# Minibinder mutations against ribosomal-protein-alanine acetyltransferase

The target is ribosomal-protein-alanine acetyltransferase from Cyanobacteriota.

Target sequence: MAIHPDYQGQGFGQALLYALLKSAHQRKLEWATLEVRSSNLAAISLYQKFGFQEAGRRRGYYQDSGEDALILWLGGLQKPEFEQDLAKWEGEIRDRLTYLLQEV

Starting binder: QSANFAALVLEGPDGKRFLVIMADLDDEEAEDLYAEIFGVSREEIRRARDEFYAELSPEVLGLIRFLRNRNASPEEVREFLSSVLRLLR

Computed backbone of the complex, before any changes:
Amino acid sequence: MAIHPDYQGQGFGQALLYALLKSAHQRKLEWATLEVRSSNLAAISLYQKFGFQEAGRRRGYYQDSGEDALILWLGGLQKPEFEQDLAKWEGEIRDRLTYLLQEV
Amino acid sequence: QSANFAALVLEGPDGKRFLVIMADLDDEEAEDLYAEIFGVSREEIRRARDEFYAELSPEVLGLIRFLRNRNASPEEVREFLSSVLRLLR
Repeated sequence: MAIHPDYQGQGFGQALLYALLKSAHQRKLEWATLEVRSSNLAAISLYQKFGFQEAGRRRGYYQDSGEDALILWLGGLQKPEFEQDLAKWEGEIRDRLTYLLQEV
Repeated sequence: QSANFAALVLEGPDGKRFLVIMADLDDEEAEDLYAEIFGVSREEIRRARDEFYAELSPEVLGLIRFLRNRNASPEEVREFLSSVLRLLR
């Protein structure tokens, strides 16, 4: 069985990130930024999938682990290509959530 | 139960306006970080967050709240998924 319900993890995180980026696009913003600890490879992979790239770093920022905080940026939110990306991501999220709903 | 997802709009010194997503740090750490990056006070960050959230749709706010609920029942998960699918129409 290929069920991979991510309703408490990256799947819902992907939906939220999509909704926030869509809101930013609708508000005529050009840029988005976020932070993530350097060890969180799953989250970094998700953000890179949306086009975020490392723009800065705060060394040793996490006091509990001593790891870096990565600062990621995404630009071009008003480009026509980004509108196409939003539609593509919406479709992927809808398909994933529709599948998850059938399994609940 | 873990780092809060939060979002707001800030303007940098060069006039660029960013959607800022506080994705991993706790509230105080994230406020310190973005206050430094954007040259603003923590109070300005809190106000910007409140203003941004006042304009969000109930569906997006529901997404944020649901992501913070790690103990949702099957019925709650089903209802949430249905509402998100309606949002994505």

Every structure and binding outcome described here is a computational prediction, not a measurement.

## Trial 1: F18→L, L33→R, E36→L

Binder F18, in strand 2, lies against target W31, A32, T33 and W73. In helix 1, L33 contacts target E35, R58, Y61 and I71, and E36 forms a salt bridge with target R58. The mutant is predicted to bind far worse, so the start remains the parent sequence, the best design so far. L18 loses target A32, R33 keeps only target Y61, and the bridge disappears. Placing arginine near target R58 while removing an acid may be especially costly.

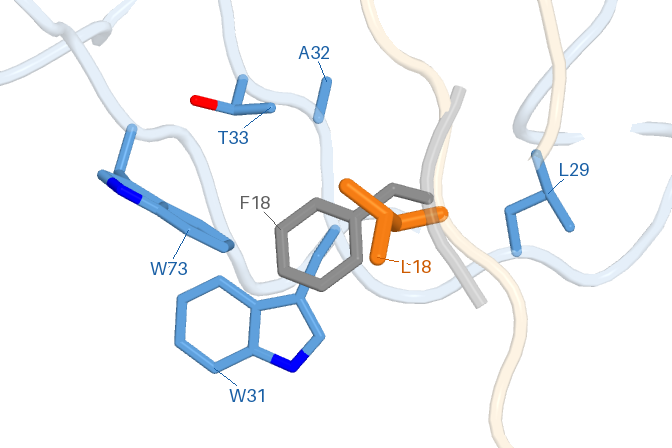
F18→L beside target W31, A32, T33 and W73, with the old side chain gray, the new one orange and the target blue. The close-ups each come from a single predicted structure, whose polar contacts are dashed; the text counts only contacts that most of the models share.

## Trial 2: F80→A

Binder F80, in helix 4, touches target F12. Predicted binding is stronger, and the mutation is carried forward. Alanine still reaches that ring, which binder L63 and V77 now contact too. A smaller side chain probably lets its neighbors close in.

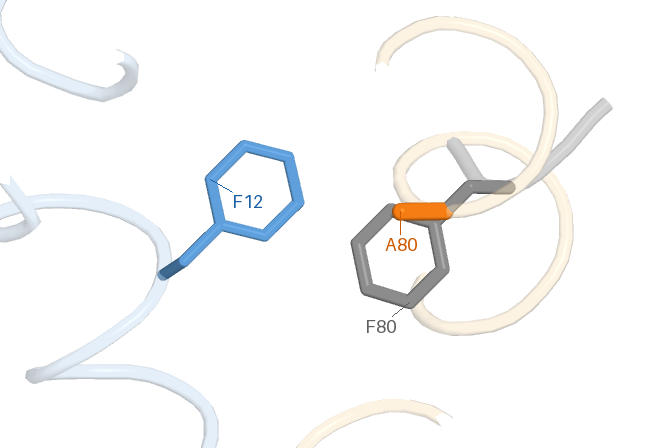
F80→A beside target F12.

## Trial 3: R17→F, P74→G, L81→M

Binder R17, in strand 2, contacts target L29. In helix 4, P74 grazes target Y7 and V104, while L81 meets target F12, L97, L100 and L101. The design ranks about level, and the parent sequence stays. F17 makes backbone hydrogen bonds with target E30 and W31, G74 loses contact, and M81 adds target I3 and Y7. Extra contacts need not improve a prediction.

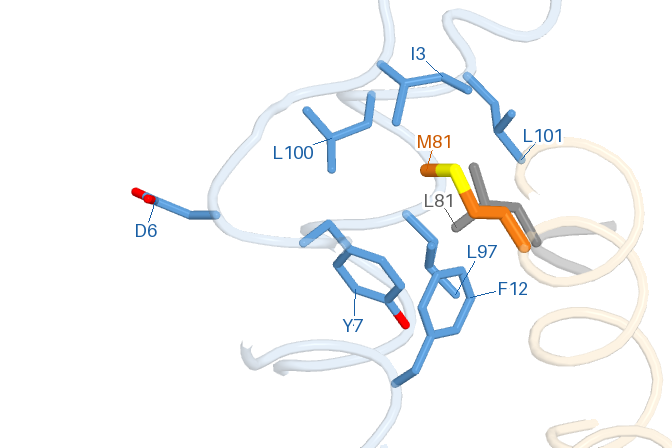
L81→M among target I3, Y7, F12, L97, L100 and L101.

## Trial 4: F18→W, Y34→F, V77→R

Binder F18 covers the target strands around W31, Y34 in helix 1 hydrogen-bonds to target E35, and V77 in helix 4 touches target Y7, F12 and V104. The predicted effect is negative, and the mutations are dropped. W18 keeps the same partners, F34 lacks the bonding hydroxyl, and R77 trades nonpolar contacts for a hydrogen bond to target Q10. Either loss could matter.

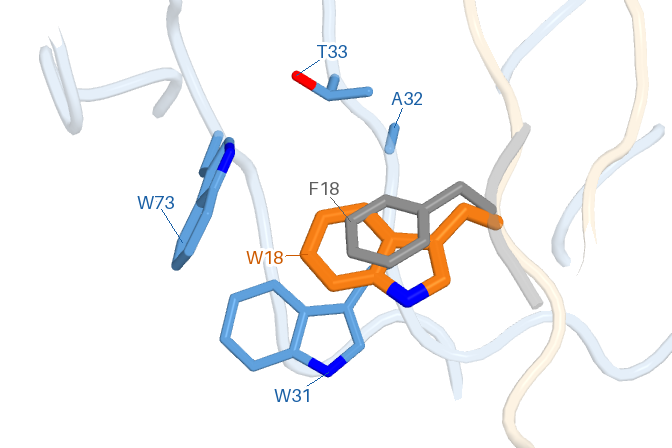
F18→W against target W31, A32, T33 and W73.

## Trial 5: Q1→S, A23→P, L81→A

Binder Q1 brushes target Q8, the backbone of loop residue A23 bonds to target E35, and L81 sits between target F12 and L97, L100 and L101. This combination is disfavored by the calculation and discarded. S1 loses contact, A81 gives up target L100, and P23 loses the backbone bond. Binder D24 also releases target R37 and Y62, suggesting that proline distorts the loop.

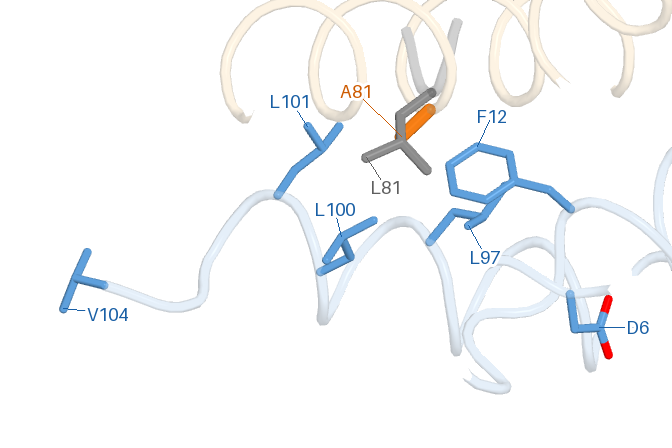
L81→A near target F12, L97, L100 and L101.

## Trial 6: S82→E

Binder S82, in helix 4, only skims target L101. Predicted binding is essentially unchanged, so serine stays. Glutamate rests against that leucine, but its charge finds no partner, which may explain why nothing is gained.

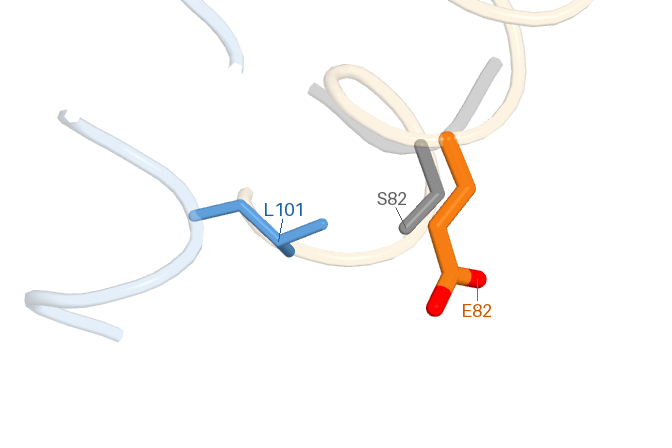
S82→E beside target L101.

## Trial 7: K16→E, D24→L, A80→K

Binder K16, in strand 2, touches target W31, and A80 touches target F12. Loop residue D24 forms a salt bridge with target R37 and hydrogen bonds with target E35, R37 and Y62. Predicted binding is much weaker, and nothing is kept. E16 gains a hydrogen bond to target W31 and K80 retains target F12, but L24 merely grazes target E35. Losing the aspartate's polar network is a likely cause, though it is not isolated.

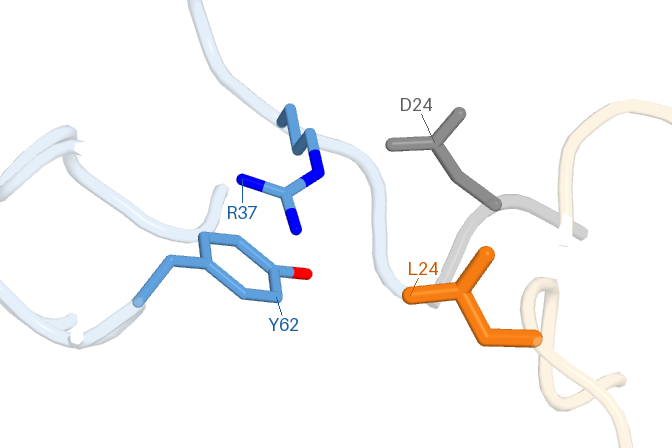
D24→L near target R37 and Y62, with the old binder laid onto the new pose.

## Trial 8: F18→W, Y53→M, L87→Y

Binder F18 lies on the target strands, Y53 in helix 2 has no lasting target contact, and L87 in helix 4 just reaches target A19. The design ranks better and becomes the parent sequence. W18 keeps its partners, M53 stays off the interface, and Y87 settles against target A19. Binder R17 gains hydrogen bonds to the backbone of target R27 and E30. Larger aromatics may fit these surfaces more fully, but no single mutation can be credited, and W18 also appeared in the disfavored trial 4.

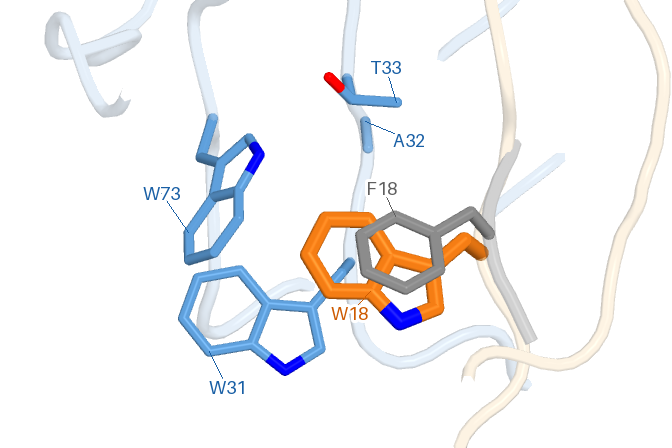
F18→W beside target W31, A32, T33 and W73.

## Trial 9: L81→A

Binder L81 contacts target F12, L97, L100 and L101. The predicted effect is neutral, and leucine is retained. Alanine keeps all but target L100, so bulk seems dispensable here. That points toward the other mutations in trial 5, although its parent sequence differed.

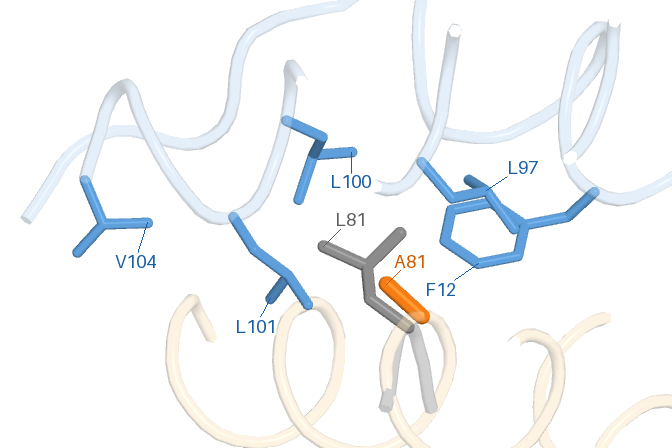
L81→A near target F12, L97, L100 and L101.

## Trial 10: M22→I, A23→I, Y34→F

Binder M22, in strand 2, grazes target E35, while the A23 backbone and Y34 hydrogen-bond to it. The mutant is predicted to bind worse and is set aside. I22 and I23 preserve the old contacts, but F34 loses its bonds. As in trial 4, the missing hydroxyl is a plausible culprit, since a phenyl ring offers a carboxylate no good donor.

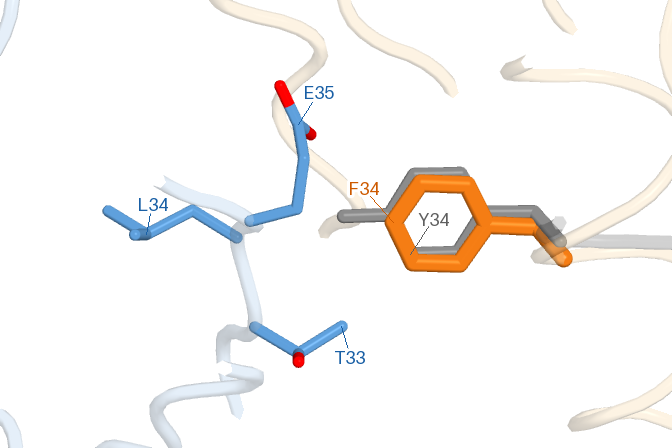
Y34→F beside target T33, L34 and E35.

## Trial 11: D14→M, R17→M, I21→D

Binder loop residue D14 brushes target W31, and R17 engages target R27, L29 and E30. I21, in strand 2, touches target L20 and L34 and pairs with the backbone of target T33. The design ranks far worse, leaving the parent sequence in place. The pose shifts: M14 loses contact, M17 meets target L20, L29 and A32, and D21 loses its strand pairing. A charge beside the target's leucines probably destabilizes this arrangement.

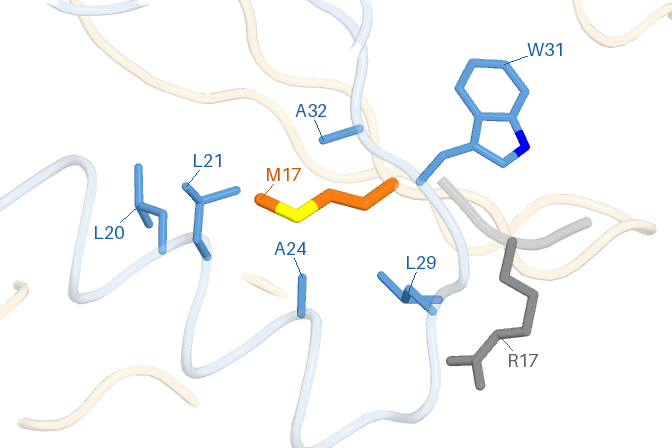
R17→M near target L20, L29 and A32, with the old binder laid onto the new pose.

## Trial 12: R17→K, L63→A, A72→S

Binder R17 bonds to the backbone of target R27 and E30, L63 in helix 3 contacts target F12, A15 and L16, and loop residue A72 touches and bonds to target Y7. Predicted binding is weaker, so these are not adopted. K17 still bonds to the target backbone, now at E30 and W31, but A63 only skims target F12 and S72 loses contact. Reduced cover of the target's hydrophobic helix may be responsible.

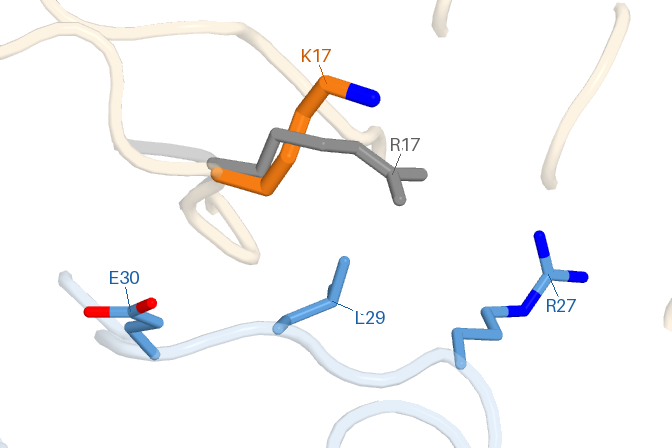
R17→K near target R27, L29 and E30.

## Trial 13: R17→P

Binder R17 leans on target L29 and hydrogen-bonds to target R27 and E30. The calculation shows no clear preference, and arginine stays. Proline keeps only the L29 contact. Those hydrogen bonds therefore seem to contribute little, making position 17 an unlikely source of the setbacks in trials 11 and 12.

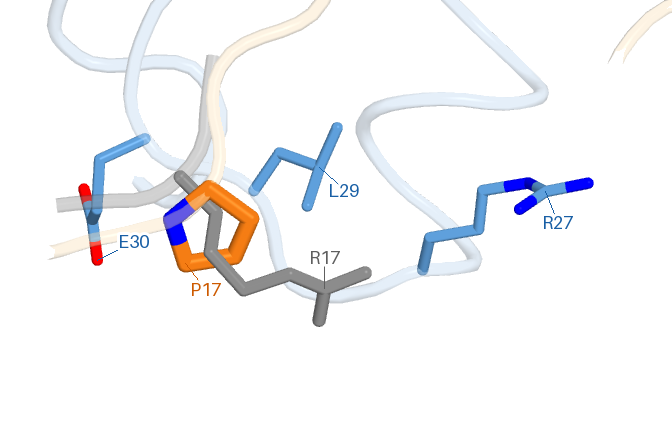
R17→P near target R27, L29 and E30.

## Trial 14: L63→A

Binder L63 covers target F12, A15 and L16. The predicted effect is negative, and leucine is kept. Alanine has no lasting target contact, and binder V60 and A72 also lose packing against target A19 and Y7. This patch appears to need a longer hydrophobic side chain, which could by itself explain trial 12.

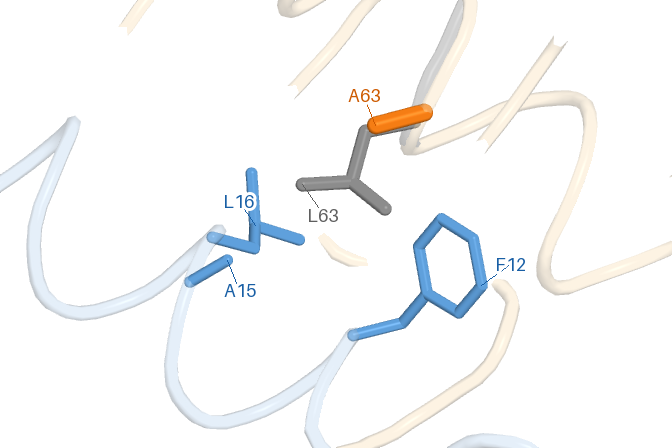
L63→A facing target F12, A15 and L16.

## Trial 15: V20→P, Y34→L, E36→L

Binder V20, in strand 2, touches target T33, Y34 bonds to target E35, and E36 pairs with target R58. The set is strongly disfavored by the calculation and dropped. P20 and L36 lose contact, and L34 just brushes target T33. Proline, lacking a backbone NH, may disrupt the strand, while the leucines cannot replace the polar interactions.

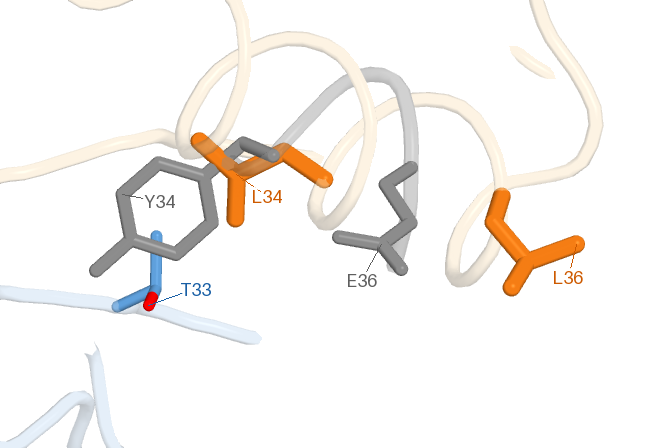
Y34→L and E36→L with target T33, the old binder laid onto the new pose.

## Trial 16: V9→P

Binder V9, in strand 1, contacts target L29. Predicted binding hardly moves, and the parent sequence is unchanged. Proline makes the same contact, suggesting that a compact nonpolar residue suffices.

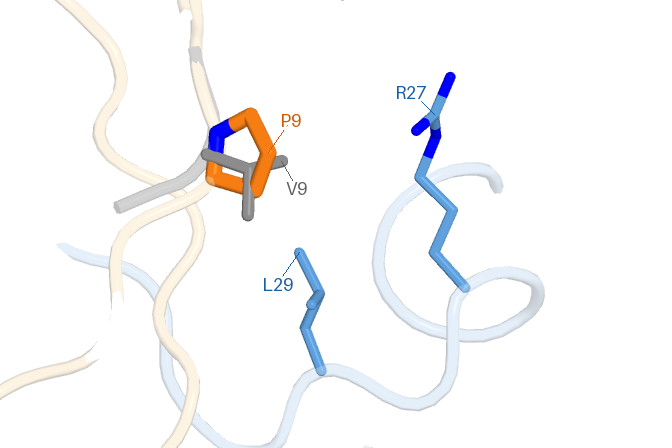
V9→P near target R27 and L29.

## Trial 17: A7→N, V60→L, L88→H

Binder A7, in strand 1, grazes target L20, and V60 in helix 3 meets target A19. L88, in helix 4, nestles against target Y18, I93 and R94. The mutant is predicted to bind much worse and is discarded. N7 now contacts target L20 and L60 retains target A19, while H88 leaves target I93 and R94 for Y18 and K22. Polar side chains probably suit these largely nonpolar sites poorly, though the individual costs are unknown.

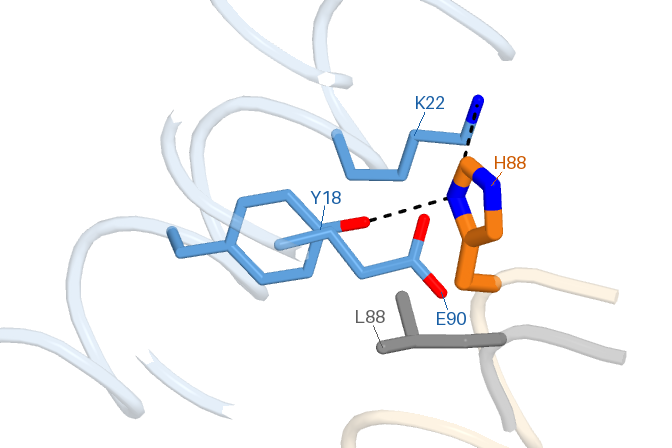
L88→H near target Y18, K22 and E90, with the old binder laid onto the new pose.

## Trial 18: D24→N, F66→I, R78→K

Binder D24 bonds to target E35, R37 and Y62, and F66 in helix 3 touches target Y7 and F12. R78, in helix 4, contacts target L101 and bonds to the backbone of target V104. The design ranks worse, so the parent sequence stands. N24 keeps target E35 but loses R37 and Y62, I66 loses target Y7, and K78 loses its hydrogen bond. Together with trial 7, this suggests that the charge at position 24 matters.

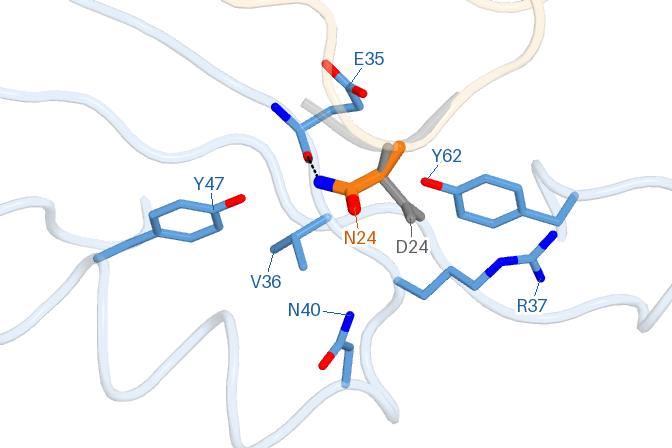
D24→N near target E35, V36, R37 and Y62.

## The best design

The design from trial 8, carrying F18→W, Y53→M, F80→A and L87→Y, is best overall. It is predicted to bind far better than the start, with a confidently modelled interface.

Final sequence: QSANFAALVLEGPDGKRWLVIMADLDDEEAEDLYAEIFGVSREEIRRARDEFMAELSPEVLGLIRFLRNRNASPEEVREALSSVLRYLR

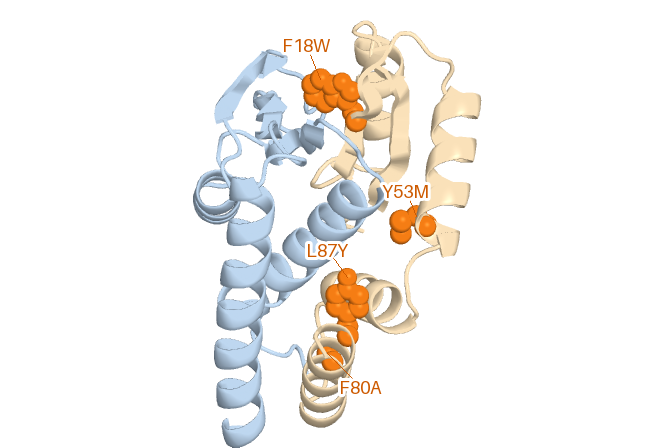
The whole final complex, with the target pale blue, the binder pale orange and side chains that differ from the start as orange spheres.

## What this target wants from a binder

The predictions favor a strand that pairs with target W31 and T33 through binder L19 and I21, with hydrophobic side chains toward target L20 and an aromatic at position 18. Beside it, they favor polar partners: binder D24 for target R37 and Y62, Y34 for target E35, and E36 for target R58, with nonpolar L33 nearby. These preferences are inferred from combined mutations.

Against the target's helices, the predictions favor leucine at binder position 63 and alanine over phenylalanine at 80, both tested alone. Binder Y87 and L88 also appear to suit this surface. Positions 9, 17, 81 and 82 tolerate the single substitutions tried.

The calculations argue against shrinking binder L63 and, less directly, against removing the polar groups at 24, 34 and 36, putting proline at 20 or 23, or placing charged or polar residues at 21, 33 and 88.